Designing a minibinder against a DUF2203 domain-containing protein

The target is a DUF2203 domain-containing protein from a Gemmatimonadota bacterium.

Target sequence: MEPTHQPFTPASASRTLPLVSRIVLEAIELKREWRAAIHRFELLQVEADTGAESAAAREARRDAEGLAGRIDGCLEELAQVGCRMRDLERGLVEFPAELEGRPVLLSWQVGESEVAHWYEREDGPTERRPLDDLFALWGS

Starting binder: SREELRATLEELLALLREMEEEDEAYEAAGGGDDPDHEDRWKAHLREAIRLFKAIEALKEALQ

Predicted starting complex, target first:
Amino acid sequence: MEPTHQPFTPASASRTLPLVSRIVLEAIELKREWRAAIHRFELLQVEADTGAESAAAREARRDAEGLAGRIDGCLEELAQVGCRMRDLERGLVEFPAELEGRPVLLSWQVGESEVAHWYEREDGPTERRPLDDLFALWGS
Amino acid sequence: SREELRATLEELLALLREMEEEDEAYEAAGGGDDPDHEDRWKAHLREAIRLFKAIEALKEALQ
């Protein structure tokens, strides 16, 4: 299902944060659990091939597959909101927006109380700048 | 042969381990600056699933 969205403003992006922050935090934890499940699977493969070890390895594999599916679900939920996970480990999300008719990205990172940073579409998070001097252009 | 299947299994396990180590190093080095970051980790998830299925099939064939 394609996301239906309009360009975000800082205010409209910030209004999504109660939902977006929960999705991002869940995805971060799911990725940690996924990595642990893969590690368990690997350790069980180098041991002797017994019935008990095979059952445990199969369980770890199924855990990892389920976790991967749940992470994909989190990404899809963000897309339905209209935003995109840019950096899963840091919990950084970008929202499509426009500045004087050109596309830009608003950004939010876990720990920030509102969507108050931006960067050019061609740039990345290292070019994040505060909105302070641009706030008047979007209005209230 | 059975010997060939075991060699392949060991190679796939090494690939899975290597892929996991590369992902962790990528994330620690600040992967968020990569404009393809989301696409990269989605590909990572798909590749892990592909390796799981191949490893399972090889272990079943070796029983």

All structures and binding outcomes here are computed predictions, not assay results.

Q: The first candidate changes E to R at position 38, in the starting binder's second helix. Is the prediction stronger binding, weaker binding or no change?

A: Weaker binding. E38 forms a salt bridge with target R84, which arginine would probably repel, though the new complex cannot be modelled reliably. The starting binder remains the template, the best design so far.

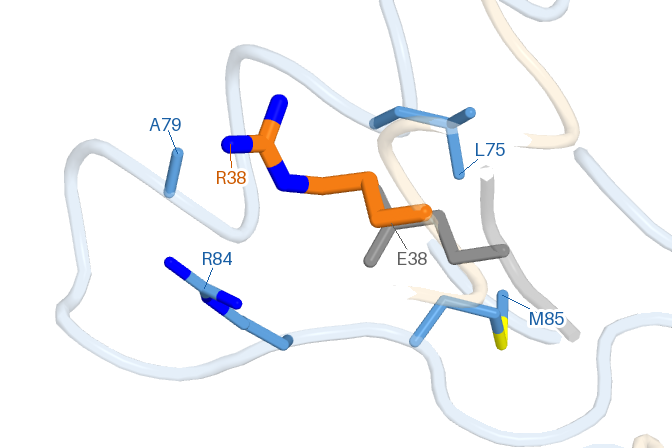
E to R at position 38, with the old side chain gray, the new orange, and target residues, including R84, blue. Only one of the repeated predictions is pictured each time, with dashes for its possible hydrogen bonds; the text counts only contacts that most of the models share.

Q: True or false: relative to the template, E to Y at position 56, in the second helix, would favor binding.

A: False; it is predicted to disfavor binding. Neutral tyrosine cannot keep E56's salt bridge to target R61, a plausible cause, although this candidate's placement is uncertain.

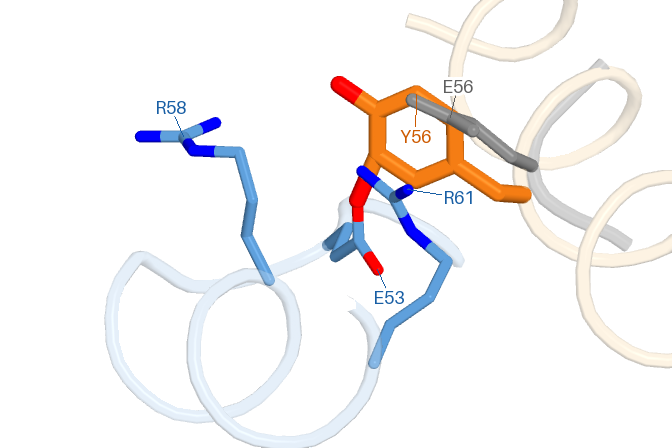
E to Y at position 56, near target R58 and R61.

Q: True or false: W to F at position 41, in the second helix, would boost affinity.

A: True, predicted affinity goes up. Phenylalanine keeps tryptophan's contacts with target I71, L75 and L88 and adds K31, suggesting that the smaller ring fits this hydrophobic patch better. This becomes the template.

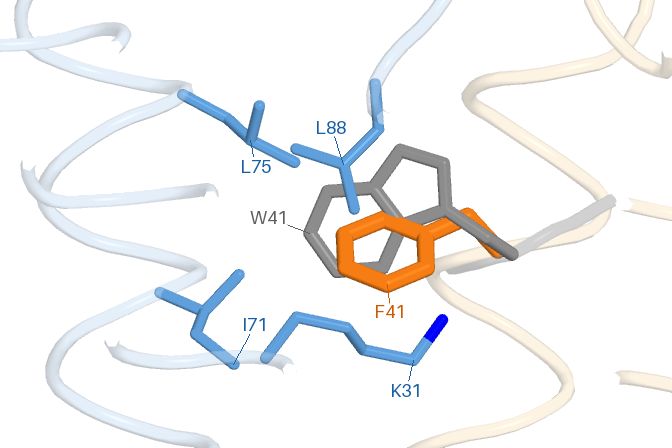
W to F at position 41, among target K31, I71, L75 and L88.

Q: Would D to N at position 33, in the binder's loop, leave binding unaffected?

A: Yes, predicted binding is essentially unaffected. Both residues only graze target R86, P125 and T126, so the charge seems to matter little. The template keeps D33.

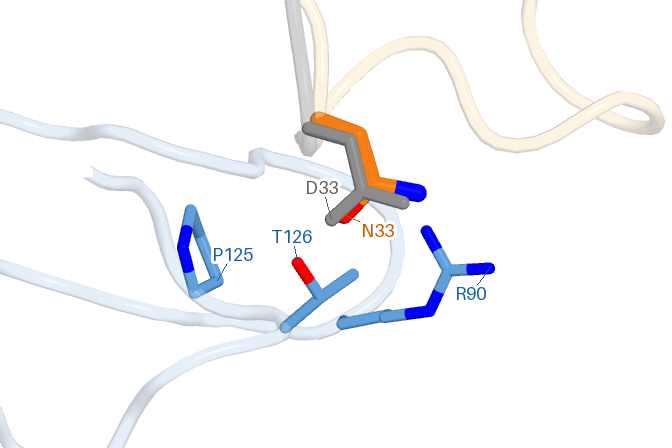
D to N at position 33, near target R90, P125 and T126.

Q: Could L to D at position 13, in the first helix, with D to Y at position 34, in the loop, cost the binder some grip?

A: Yes, the predicted grip loosens greatly, and no dependable complex emerges. L13 rests against target Q45, while D34 merely brushes target R86. Aspartate, charged and unfavorable in helices, may spoil leucine's packing, but neither replacement is tested alone.

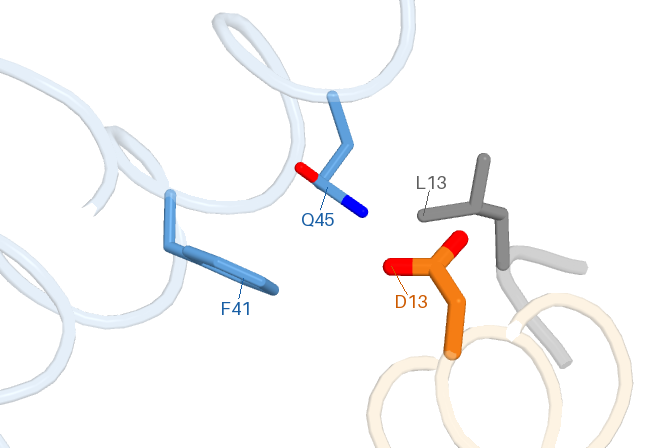
L to D at position 13, near target F41 and Q45.

Q: Does L to M at position 45, in the second helix, give a stronger binder, a weaker binder or no change?

A: A stronger binder is predicted, and it becomes the template. Both side chains touch target W34, A68 and I71, while binder F52 loses target A64. The contacts do not explain the gain; flexible methionine may simply fit more comfortably.

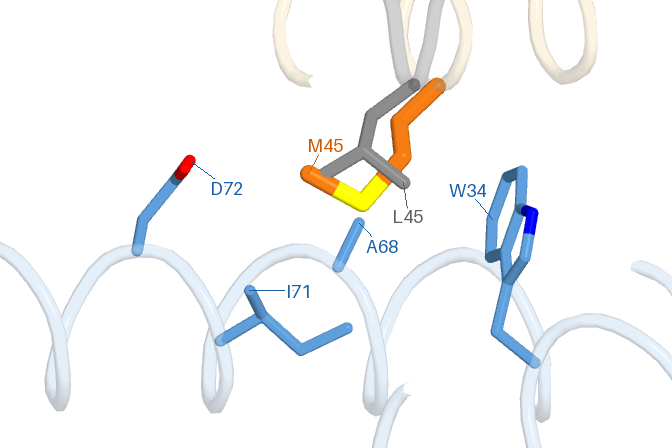
L to M at position 45, beside target W34, A68 and I71.

Q: True or false: F to Y at position 52, in the template's second helix, would favor binding.

A: False; modelled binding weakens. Tyrosine retains target I38, F41 and R61 and adds A64, but its hydroxyl may be costly to bury in these largely nonpolar surroundings.

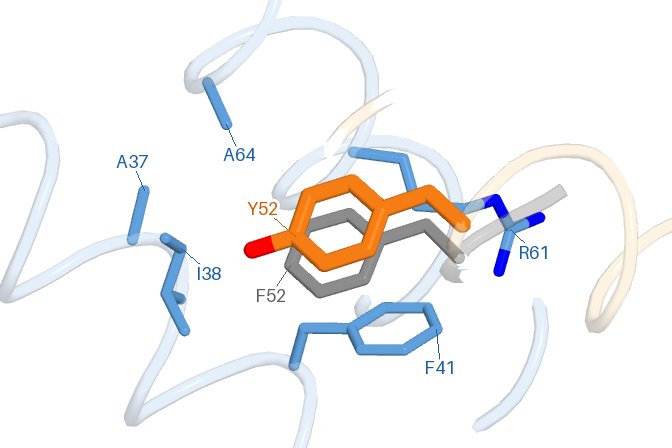
F to Y at position 52, among target I38, F41, R61 and A64.

Q: True or false: L to R at position 16, in the first helix, would raise affinity.

A: False; predicted affinity falls sharply. Arginine still meets target F41 and E42, but probably covers the aromatic ring less favorably than leucine. Elsewhere, binder R17 gains a salt bridge to target E42, and binder D23 loses one to target K31.

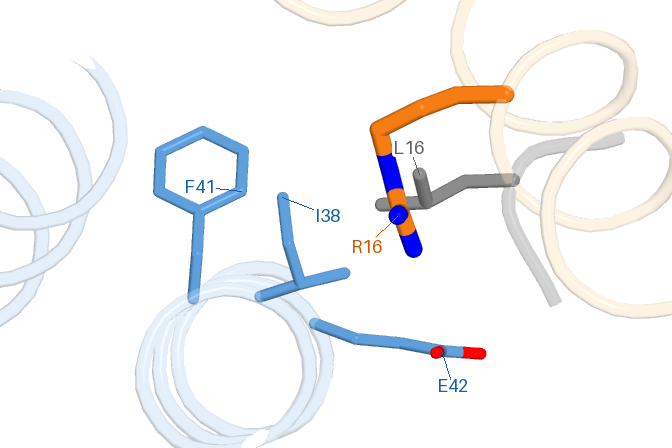
L to R at position 16, beside target F41 and E42.

Q: Would D to N at position 33, in the loop, plus E to I at position 38, in the second helix, leave binding unaffected?

A: No, predicted binding rises, and both replacements enter the template. D33 hydrogen-bonds to target T126 in the outgoing template; N33 lies against T126, bonds to its backbone, and uses its own backbone to bond with target R86. Binder I38 gives up the salt bridge to target R84, keeps L75 and adds M85, both hydrophobic partners. N33 alone made little difference earlier, but I38 is never tested alone, so the pair shares the credit.

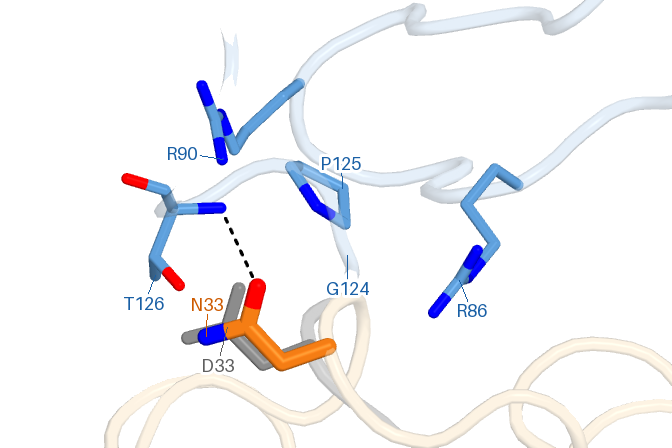
D to N at position 33, near target R86 and T126.

Q: Could E to H at position 27, in the first helix, loosen the binder's grip?

A: No, the modelled grip stays about as before. A salt bridge to target K31 becomes a hydrogen bond, while a negative charge near target D87 and E89 disappears. These effects may cancel. The template keeps E27.

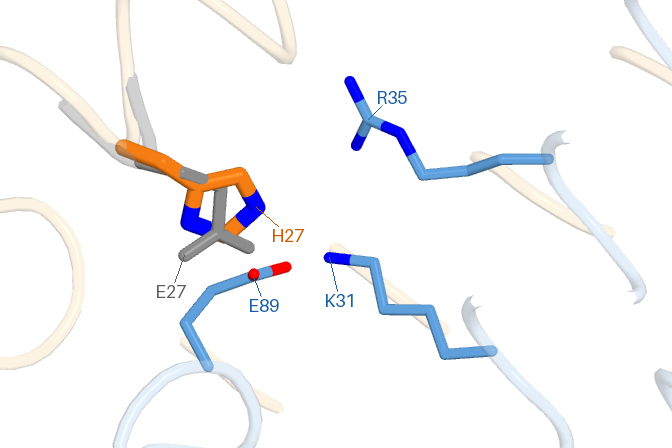
E to H at position 27, near target K31 and E89.

Q: Where does D to N at position 34, in the loop, belong: stronger binder, weaker binder or no change?

A: No appreciable change is predicted, and the template stands. Either residue only skims target R86, so this position seems peripheral.

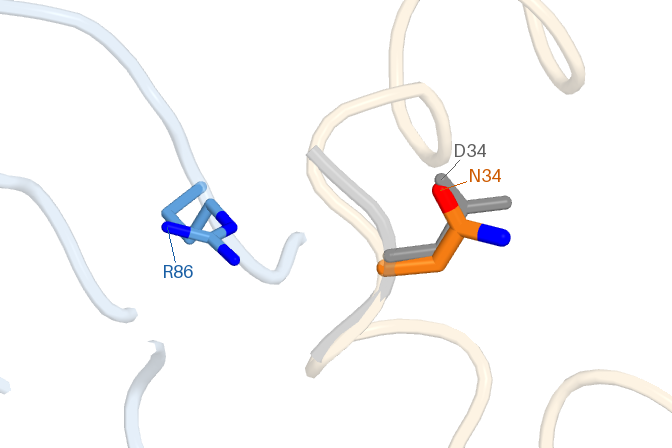
D to N at position 34, near target R86.

Q: True or false: M to F at position 45, in the template's second helix, would favor binding.

A: False; computed binding weakens. Phenylalanine keeps target W34 and A68 but trades hydrophobic I71 for charged D72, and binder I38 and K42 lose target L75. The rigid ring may be too bulky here.

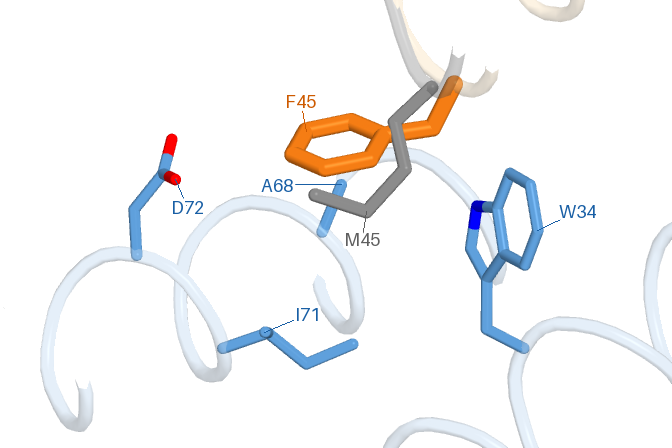
M to F at position 45, beside target W34, I71 and D72.

Q: True or false: E to D at position 27, in the first helix, with F to P at position 52, in the second, would boost affinity.

A: False; predicted affinity drops steeply. D27 keeps the salt bridge to target K31 and adds one to R35, but P52 loses target I38 and R61. The binder shifts, and its L13, L16 and E20 lose packing contacts. Helix-breaking proline is the likelier culprit, though the replacements are not separated.

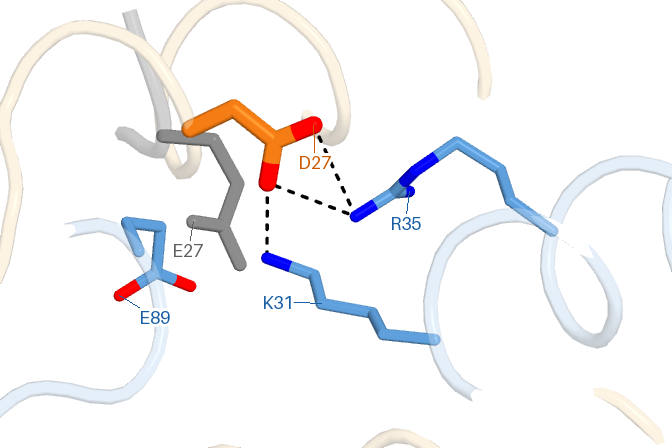
E to D at position 27, near target K31 and R35, with the old binder overlaid on the new pose.

Q: Is it true that K to Y at position 42, in the second helix, would leave binding unaffected?

A: No, predicted binding drops. Both residues touch target L75, so the cause may be indirect: among several rearrangements, binder E27 loses its salt bridge to target K31, and binder G32 its backbone hydrogen bond to target R86.

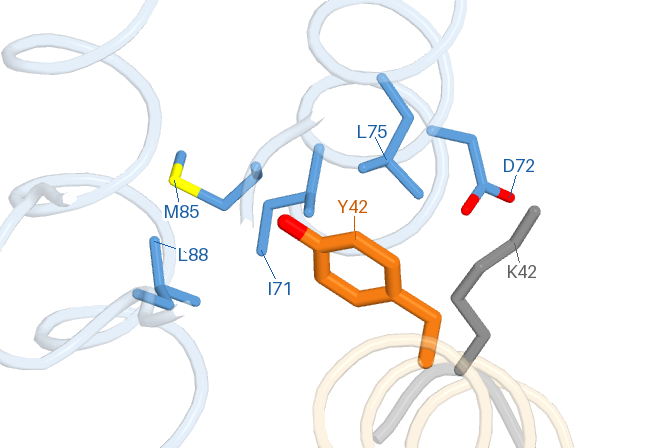
K to Y at position 42, near target D72 and L75.

Q: Could F to M at position 52, in the second helix, cost the binder some grip?

A: No, the predicted grip tightens, making this the template. Methionine meets the same target I38, F41 and R61, so contacts alone give no reason. It may mold to this surface better than a ring does.

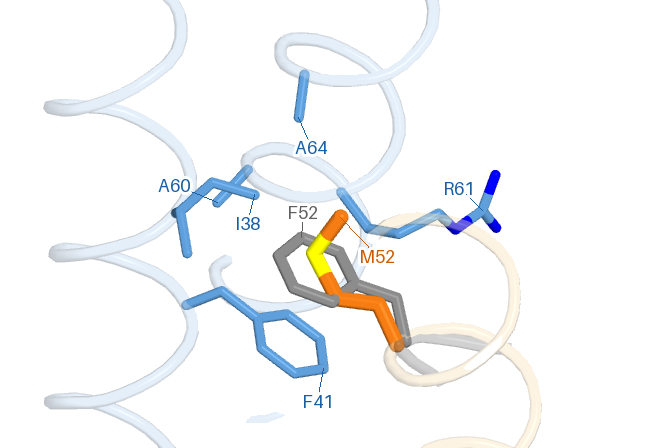
F to M at position 52, among target I38, F41 and R61.

Q: Does N to Y at position 33, in the loop, make binding stronger, weaker or no different?

A: Essentially no different, by prediction. Tyrosine keeps the backbone bond to target R86 and exchanges hydrogen bonds with target T126 for one with R90, apparently an even trade. N33 stays.

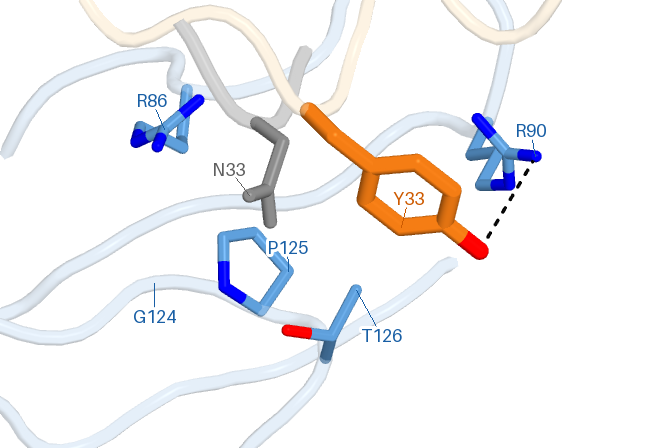
N to Y at position 33, near target R86, R90 and T126.

Q: True or false: K to R at position 53, in the template's second helix, would favor binding.

A: False; expected binding hardly moves. Both positive side chains pair with target E65 and sit near the like charge of target R61, presumably preserving the balance. K53 stays.

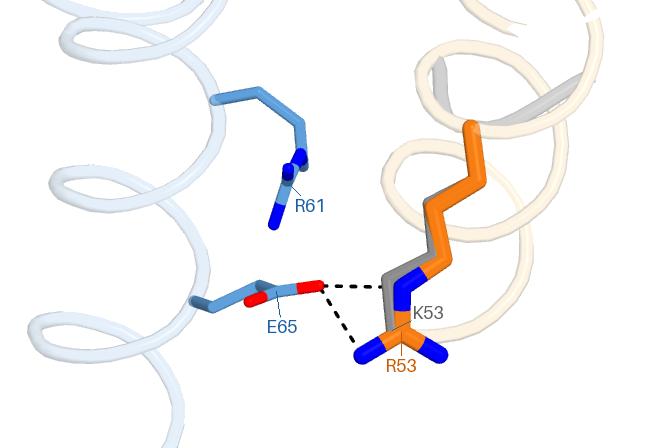
K to R at position 53, near target R61 and E65.

Q: True or false: E to S at position 20, in the first helix, with K to R at position 42, in the second, would boost affinity.

A: False; predicted affinity stays about level, and neither replacement is kept. S20 trades packing against target I38 for a hydrogen bond to target E42. R42 retains target L75 and adds salt bridges to target D72 and E76. Lost packing may offset the new polar contacts.

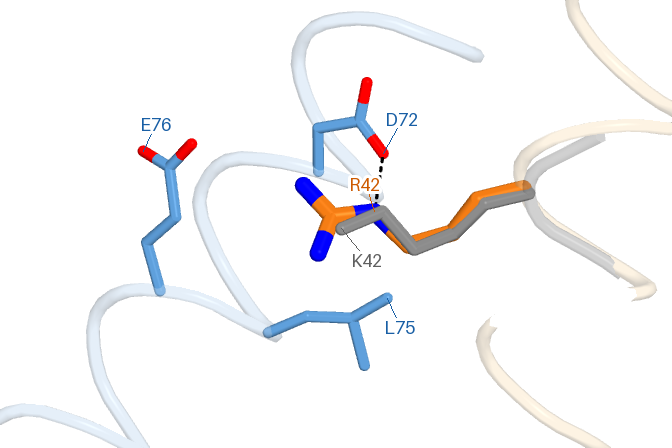
K to R at position 42, near target D72, L75 and E76.

The best design overall carries N33, I38, F41, M45 and M52, and is predicted to bind far better than the starting binder.

Final sequence: SREELRATLEELLALLREMEEEDEAYEAAGGGNDPDHIDRFKAHMREAIRLMKAIEALKEALQ

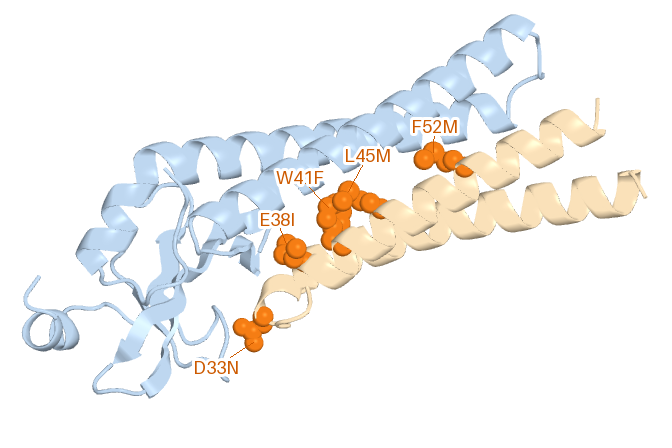
The final complex, with the target pale blue, the binder pale orange, and side chains that differ from the start as orange spheres.

The predictions favor a second helix with well-fitted hydrophobic side chains: phenylalanine at 41 against target I71 and L88, methionine at 45 against target W34, A68 and I71, and methionine at 52 against target I38, F41 and R61. They also favor isoleucine at 38 together with a hydrogen-bonding asparagine at 33, and keeping binder L16, K42, E56 for its salt bridge to target R61, and probably L13. Binder positions 27, 33, 34 and 53 tolerate the single replacements tried.

The predictions disfavor arginine at binder position 16 or 38, phenylalanine at 45, tyrosine at 42, 52 or 56, and probably aspartate at 13 and proline at 52. On this target, fit appears to matter more than added bulk.